An exposed strand edge needs backbone hydrogen bonds, a helix bearing a tryptophan needs nonpolar cover, and the charged residues around them need water or polar partners. This site on a bacterial small CPxCG-related zinc finger protein asked an antibody Fv to supply all three at once. The structures and binding effects described here were all computed, not measured in a laboratory.

Target: MNRIDRAFDTRPDLEREWLQDNTWCDACGEADLGMTSPYEYEQDGRIYVEGQCRRCGRQVRSEVKVENAG

Starting Fv: VH: EVQLVESGGGLVQPGGSLRLSCAASGFTSDKYFAHWVRQAPGKGLEWVASIGSKGKYKSYADSVKGRFTISADTSKNTAYLQMNSLRAEDTAVYYCAREEWEVIGPTIRIYETDYWGQGTLVTVSS VL: DIQMTQSPSSLSASVGDRVTITCRASQSILNYLAWYQQKPGKAPKLLIYSASSLQSGVPSRFSGSRSGTDFTLTISSLQPEDFATYYCQQSYSLFPWTFGQGTKVEIK

Computed backbone of the complex, before any changes:
Amino acid sequence: MNRIDRAFDTRPDLEREWLQDNTWCDACGEADLGMTSPYEYEQDGRIYVEGQCRRCGRQVRSEVKVENAG
Amino acid sequence: EVQLVESGGGLVQPGGSLRLSCAASGFTSDKYFAHWVRQAPGKGLEWVASIGSKGKYKSYADSVKGRFTISADTSKNTAYLQMNSLRAEDTAVYYCAREEWEVIGPTIRIYETDYWGQGTLVTVSS
Amino acid sequence: DIQMTQSPSSLSASVGDRVTITCRASQSILNYLAWYQQKPGKAPKLLIYSASSLQSGVPSRFSGSRSGTDFTLTISSLQPEDFATYYCQQSYSLFPWTFGQGTKVEIK
Repeated sequence: MNRIDRAFDTRPDLEREWLQDNTWCDACGEADLGMTSPYEYEQDGRIYVEGQCRRCGRQVRSEVKVENAG
Repeated sequence: EVQLVESGGGLVQPGGSLRLSCAASGFTSDKYFAHWVRQAPGKGLEWVASIGSKGKYKSYADSVKGRFTISADTSKNTAYLQMNSLRAEDTAVYYCAREEWEVIGPTIRIYETDYWGQGTLVTVSS
Repeated sequence: DIQMTQSPSSLSASVGDRVTITCRASQSILNYLAWYQQKPGKAPKLLIYSASSLQSGVPSRFSGSRSGTDFTLTISSLQPEDFATYYCQQSYSLFPWTFGQGTKVEIK
């Protein structure tokens, strides 16, 4: 699998803040707890941001996807 | 039904000020960006500024930083663009647009939206 | 900032012609590209999202494709109502939104 690491820190401050705020933690069963220590990569045409849940410290991973508004 | 309505455009002298409003109705999500995009006569589309729901995530194009301020009043479901120190090159039709997102499990979905206002004209002329 | 280079700036075509408009991104944007149609005095209307997905209510004569950083909007058989200006817009970066320069389609 071709994984291409990305420099998360090169994103504008606001995009970094938004990506760190909007998370899902499986361990907590809750959205928007946020993440720490984010890193970013692309794989198979998708963008991922990973880090640790701000509440429980478990690994969280976000996929950013564009959809039809309906 | 959803609707975006811009208002506040008009004729103003260079150095003057205007405040634009974008009133939204019929939308139910609390996770969104409001975007301002302008179009000078005979020219293309240029992004101006964005604000996230509840006033977070404000961003500006370099051409307007320090002169324009974006804000939101969530109780009125309205975004504002305060335009100060206006210049002739700010003459344009100003559109607002709304972009929504949600967190669905590990996926952040950004919804492309076909919701734009009809625009409000700002003319900066001596 | 991601730059979108759109071509041609204008074209003239007859009803029934196949029309092709291209955009090139200055860096990889994956499939995060939209195509908009704008008629005089109107706001832009979304045609294509995610490079190739047709927005609801858009005629099937419109299609989009991607090859690397090159994106194409195709109108398979131009109709009189397709006289408009077309813009690509990248949605890879949330800030800023970046548009191509536009392509004005005129019917001969």

Antibody residues carry H: or L: for the heavy or light chain, and target residues have no prefix. Numbering is sequential along each chain. Each step was compared with the parent, meaning the best design up to that point.

The first step was H:P106N in CDR-H3, where the proline made a backbone hydrogen bond with E63. The modelled interface improved, and this became the parent. The asparagine kept that bond, while neighboring H:T107 settled against E63. Removing the proline ring may have let the loop follow the target strand more closely.

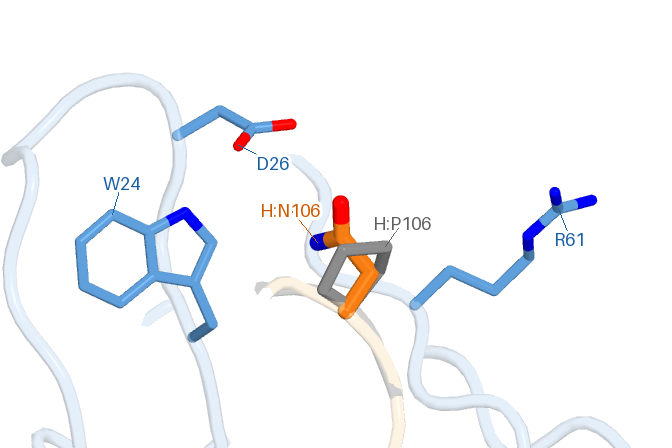
H:P106N near W24, D26 and R61, with the old side chain gray, the new one orange and target residues blue. Throughout, dashed lines are the polar contacts of just the one model drawn; only those that persist from model to model count as bonds in the text.

L:P96A replaced a CDR-L3 proline that had no lasting contact with the target. Predicted binding was about the same, so the parent stayed. Alanine made no lasting contact either. Elsewhere, small gains, including a hydrogen bond from H:N106 to D26, may have offset the loss of one between L:S93 and E15.

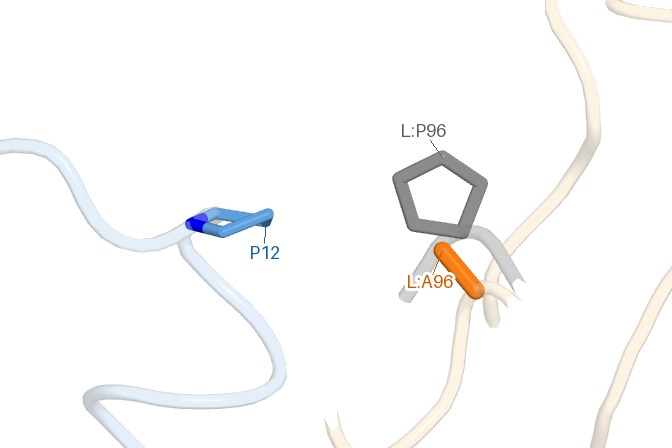
L:P96A shown with P12.

Next came H:G105I, H:I108G and L:S93T together. H:G105 grazed W24, and L:S93 hydrogen-bonded to E15. H:I108 rested against W18, N22 and S62 while its backbone paired with E63 and K65. The combination was predicted to destabilize the complex severely and was dropped. The model could not place this variant reliably. Glycine at H:108 would remove a nonpolar anchor and loosen the paired strand, which made it a plausible but unisolated cause.

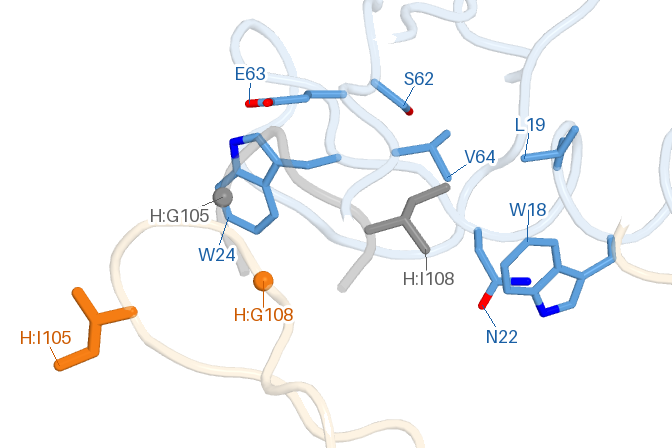
H:I108G and H:G105I laid onto the parent's pose, near W18, N22, W24 and S62.

L:S91M lengthened a CDR-L3 residue that only brushed V66. The modelled interface was essentially unchanged, and serine was kept. Methionine also just brushed V66, so its extra nonpolar surface apparently went unused.

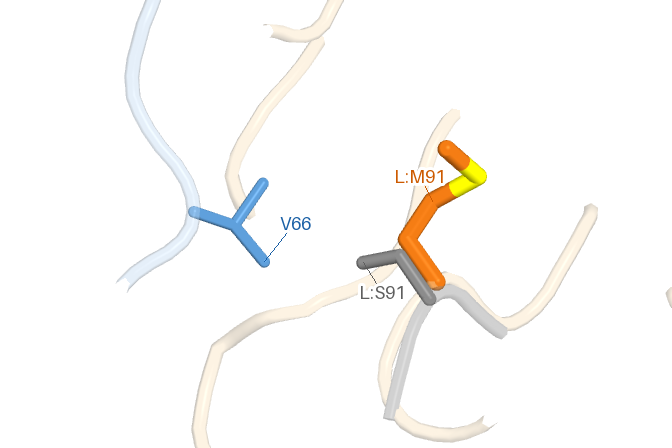
L:S91M beside V66.

H:K58D reversed a charge in CDR-H2, where the lysine had marginal contact with L14. By the model, the variant was less likely to bind, and it was discarded. The contacts were unchanged and did not explain this, although longer-range repulsion from the acidic helix was a possibility.

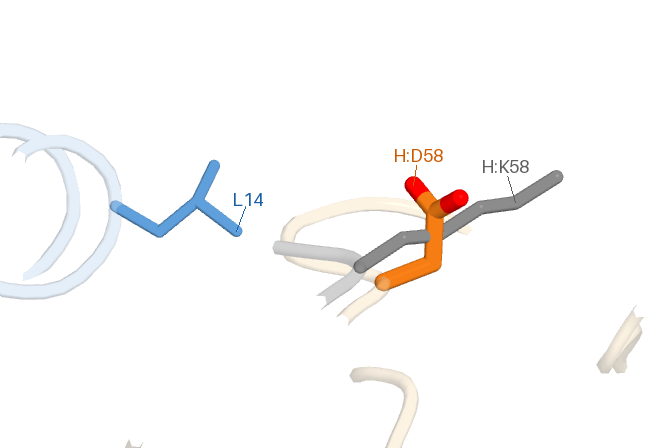
H:K58D beside L14.

In CDR-H3, H:Y111L replaced a ring that lay across E67, N68 and A69. The modelled interface deteriorated, so tyrosine stayed. Leucine reached only A69, and several contacts elsewhere, including L:Y49 with E67, disappeared, though L:Y32 gained K65. The broad ring probably covered this end of the target better than a shorter, branched side chain could.

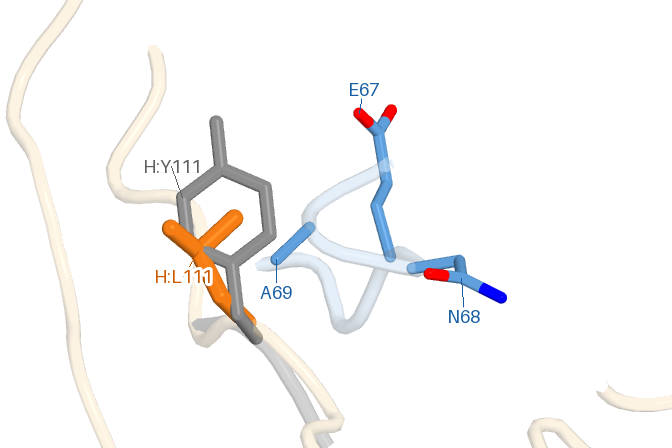
H:Y111L with E67, N68 and A69.

L:L30V shortened a CDR-L1 side chain that sat against E42 and I47. The mutation was predicted to stabilize the complex and was carried forward. Valine kept both neighbors and added G45, suggesting that a compact hydrophobe fitted this turn more neatly. The gain came despite losing the H:K31 hydrogen bond to N22 and the packing of L:L94 against E15.

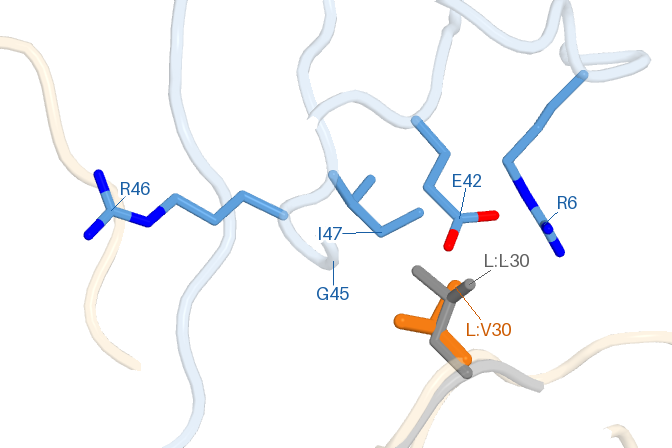
L:L30V among R6, E42, G45 and I47.

H:W101Y exchanged aromatics at a CDR-H3 position that leaned on W18. Predicted binding held level, and the parent was retained. Tyrosine still met W18 and also hydrogen-bonded to it, while H:K31 regained N22. Either ring seemed adequate here.

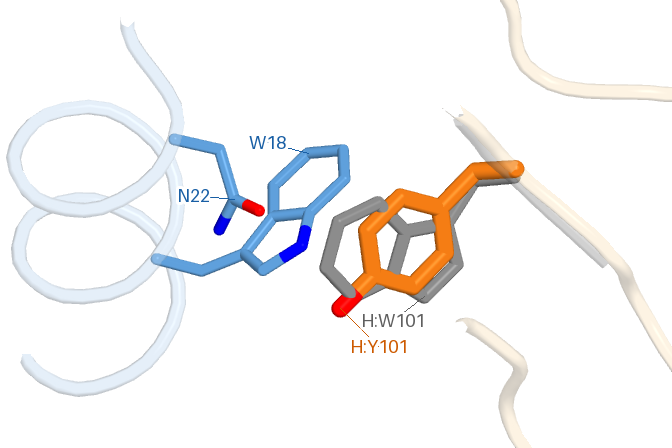
H:W101Y with W18 and N22.

L:V30K put a charge where valine touched E42, G45 and I47. The model rated this variant far less likely to bind, and valine remained. Lysine formed a salt bridge with E42 but also came close to the positive R6. L:S28 lost its hydrogen bonds to R6, and L:S50 lost its bond to the V66 backbone. Repulsion and lost packing probably outweighed the new ion pair, a reminder to check every charge around a prospective salt bridge.

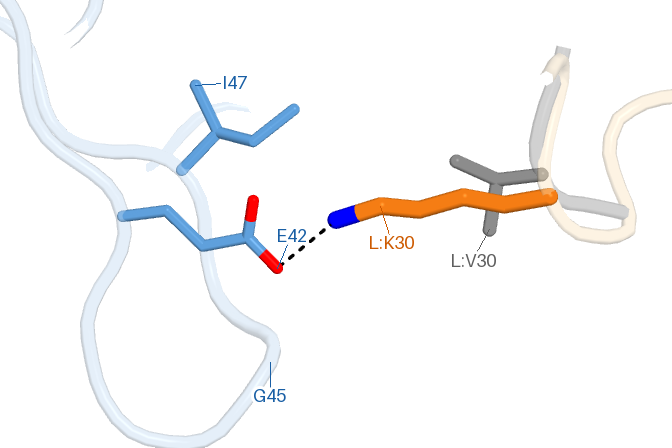
L:V30K near E42, G45 and I47, with the parent laid onto the new pose.

Another step combined H:E112P, L:Y32F and L:S93H. H:E112 touched V66 and paired with the E67 backbone. L:Y32 contacted I47 and V66 and hydrogen-bonded to the V64 backbone, while L:S93 bonded to E15. The modelled interface improved greatly, and all three mutations entered the parent.

Those hydrogen bonds gave way to wider packing. H:P112 lay along V66, E67 and N68, L:F32 covered I47 and V64 through V66, and L:H93 met R11. H:I110 also gained contact with V66. Closer nonpolar cover around V66 may have driven the gain, but no single mutation could be credited.

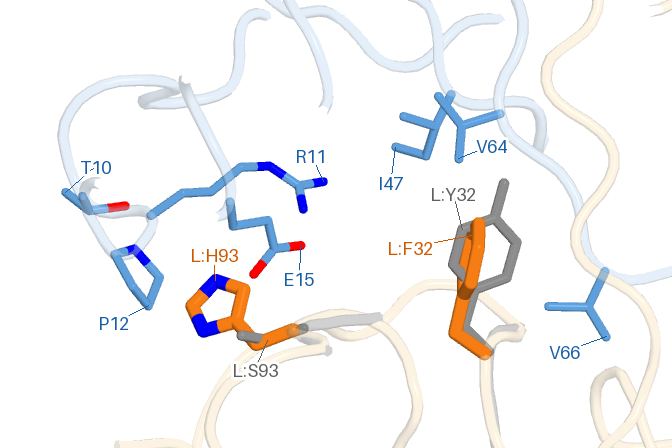
L:Y32F and L:S93H with R11, E15, I47, V64 and V66.

H:F33Y, H:Y57L and H:I108N changed three residues that all touched W18. H:Y57 also contacted E17 and hydrogen-bonded to D21, and H:I108 linked the helix face to the strand. The set was predicted to destabilize the complex sharply and was rejected. No trustworthy binding geometry emerged. A disrupted nonpolar shell around W18 was a reasonable guess, though each mutation's share remained unknown.

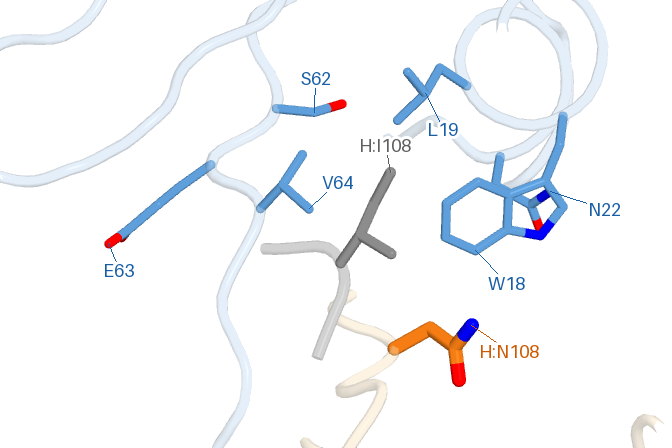
H:I108N overlaid on the parent's pose, among W18, L19, N22 and S62.

H:Y57W alone enlarged the CDR-H2 ring that met E17 and W18 and bonded to D21. It made little predicted difference and was not adopted. Tryptophan lay against all three, perhaps making up in surface for the missing hydroxyl bond. Elsewhere, H:N106 lost a hydrogen bond to D26.

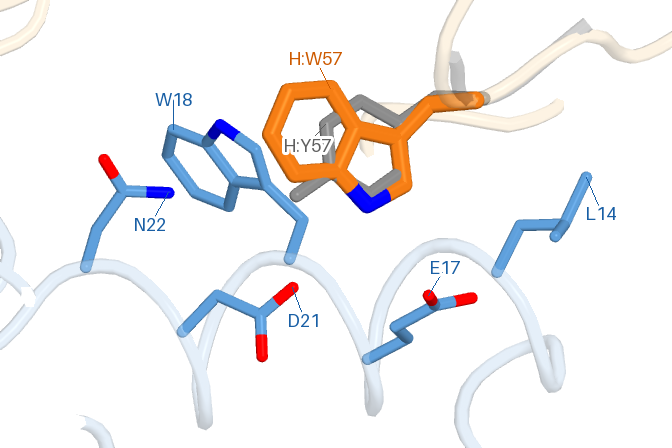
H:Y57W beside E17, W18 and D21.

H:S59N altered a CDR-H2 residue at the fringe of L14. The variant was about as likely to bind, by the model, and the parent stood. Asparagine remained just as peripheral, and the bond from H:N106 to D26 again vanished without evident cost.

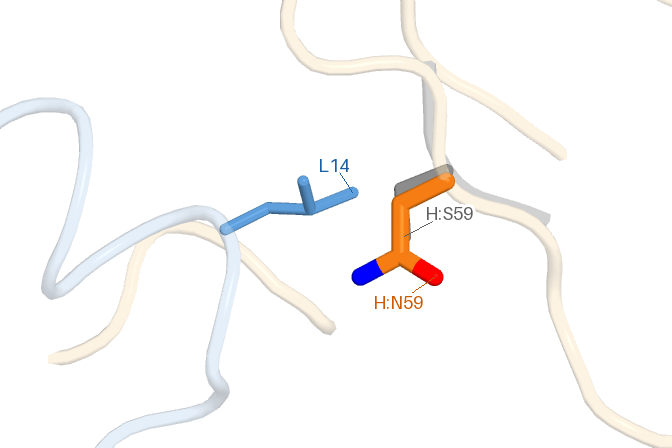
H:S59N next to L14.

H:F33L, H:Y111W and L:S50K were then tried together. In the parent, H:F33 touched W18, H:Y111 covered N68 and A69, and L:S50 hydrogen-bonded to the V66 backbone. The modelled interface deteriorated badly, and the set was discarded. With no dependable pose, there were no new contacts to interpret. Lost aromatic contact at W18 or crowding by either larger residue could have contributed.

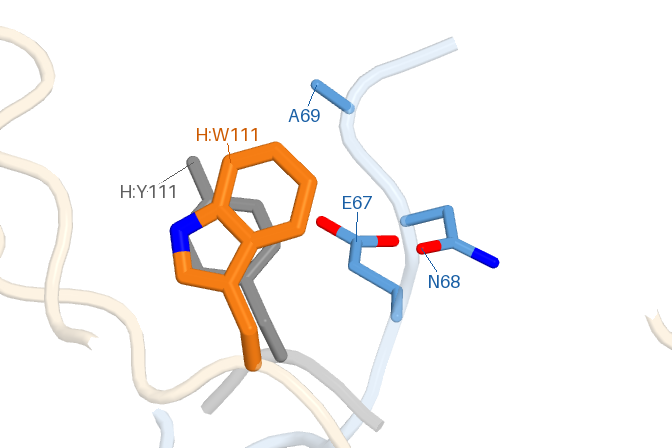
H:Y111W placed on the parent's pose, with E67, N68 and A69.

H:N106H changed a residue that hydrogen-bonded to D26 and paired with the E63 backbone. Predicted stability scarcely moved, so asparagine stayed. Histidine preserved both interactions and added packing against W24 and D26, which apparently offered little extra.

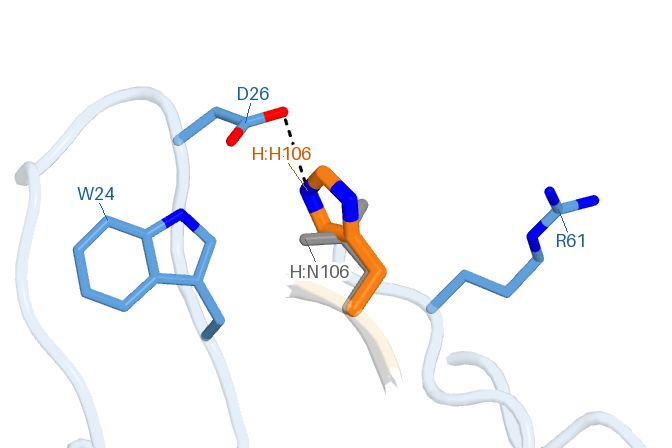
H:N106H near W24, D26 and R61.

H:K56F replaced a CDR-H2 lysine that formed a salt bridge with D21. The model saw no clear change in binding, and lysine was kept. Phenylalanine found no consistent partner. The bridge was probably worth little, as is common for ion pairs exposed to water.

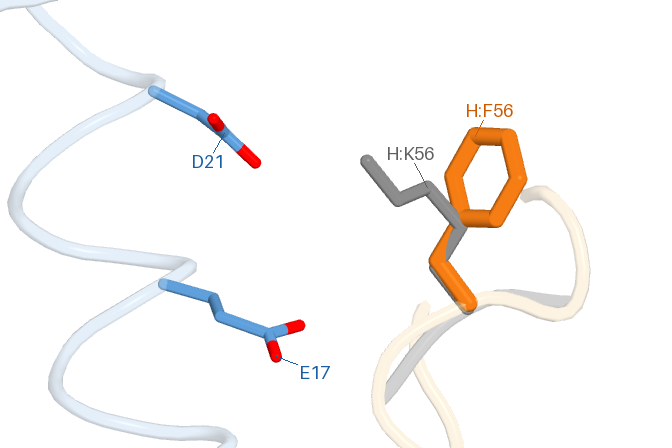
H:K56F with E17 and D21.

H:I108Y, H:P112L and L:Y92N came as a group. H:I108 sat among W18, N22 and S62, and H:P112 ran along V66 to N68. L:Y92 hydrogen-bonded to R6, R11 and E40 while resting against both arginines and I47. The variant was much less likely to bind, by the model, and was not kept.

H:Y108 shifted to N22 and T23, losing W18, S62 and the backbone bond to K65, as if the ring were too large for the space. H:L112 restored backbone pairing with E67 but packed only against V66, and L:N92 merely skimmed R11 and E15. H:R109 also ended up near the like-charged K65. Any of these changes could have mattered.

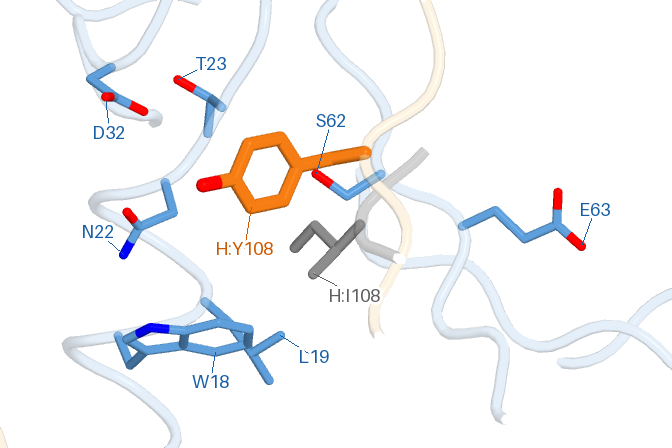
H:I108Y among W18, N22, T23, S62 and E63.

The best design overall carried H:P106N, H:E112P, L:L30V, L:Y32F and L:S93H. Its interface was modelled with confidence, and it was predicted to be far more likely to bind than the starting Fv.

Final Fv: VH: EVQLVESGGGLVQPGGSLRLSCAASGFTSDKYFAHWVRQAPGKGLEWVASIGSKGKYKSYADSVKGRFTISADTSKNTAYLQMNSLRAEDTAVYYCAREEWEVIGNTIRIYPTDYWGQGTLVTVSS VL: DIQMTQSPSSLSASVGDRVTITCRASQSIVNFLAWYQQKPGKAPKLLIYSASSLQSGVPSRFSGSRSGTDFTLTISSLQPEDFATYYCQQSYHLFPWTFGQGTKVEIK

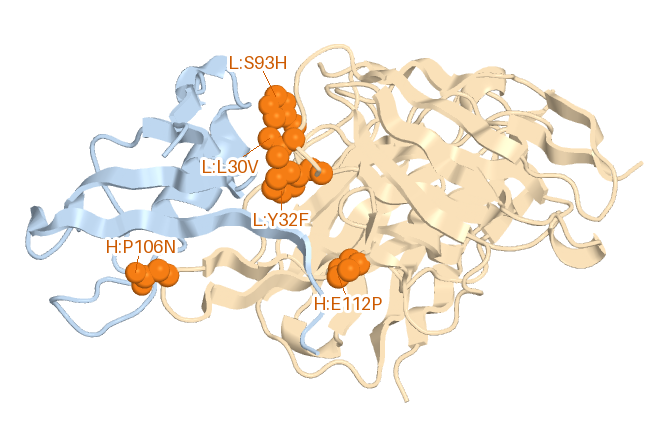
The whole final complex, with the target pale blue, the binder pale orange and side chains that differ from the start as orange spheres.

Taken together, the predictions favored a CDR-H3 that paired with the E63 to E67 strand through H:106, H:108 and H:110, with asparagine or histidine rather than proline at H:106. Isoleucines at H:108 and H:110 joined aromatics at H:33, H:57 and H:101 around W18, and the last two accepted either tyrosine or tryptophan. The model preferred tyrosine to leucine at H:111, compact valine at L:30, and H:P112, L:F32 and L:H93 as a set, while L:Y92 engaged R6, R11 and E40.

The predictions argued against lysine at L:30, close to R6, and aspartate at H:58. Every combination that replaced H:I108 also fared very poorly, although that position was never tested alone. Adding bulk at the rim, at H:56, H:59 or L:91, brought no predicted benefit.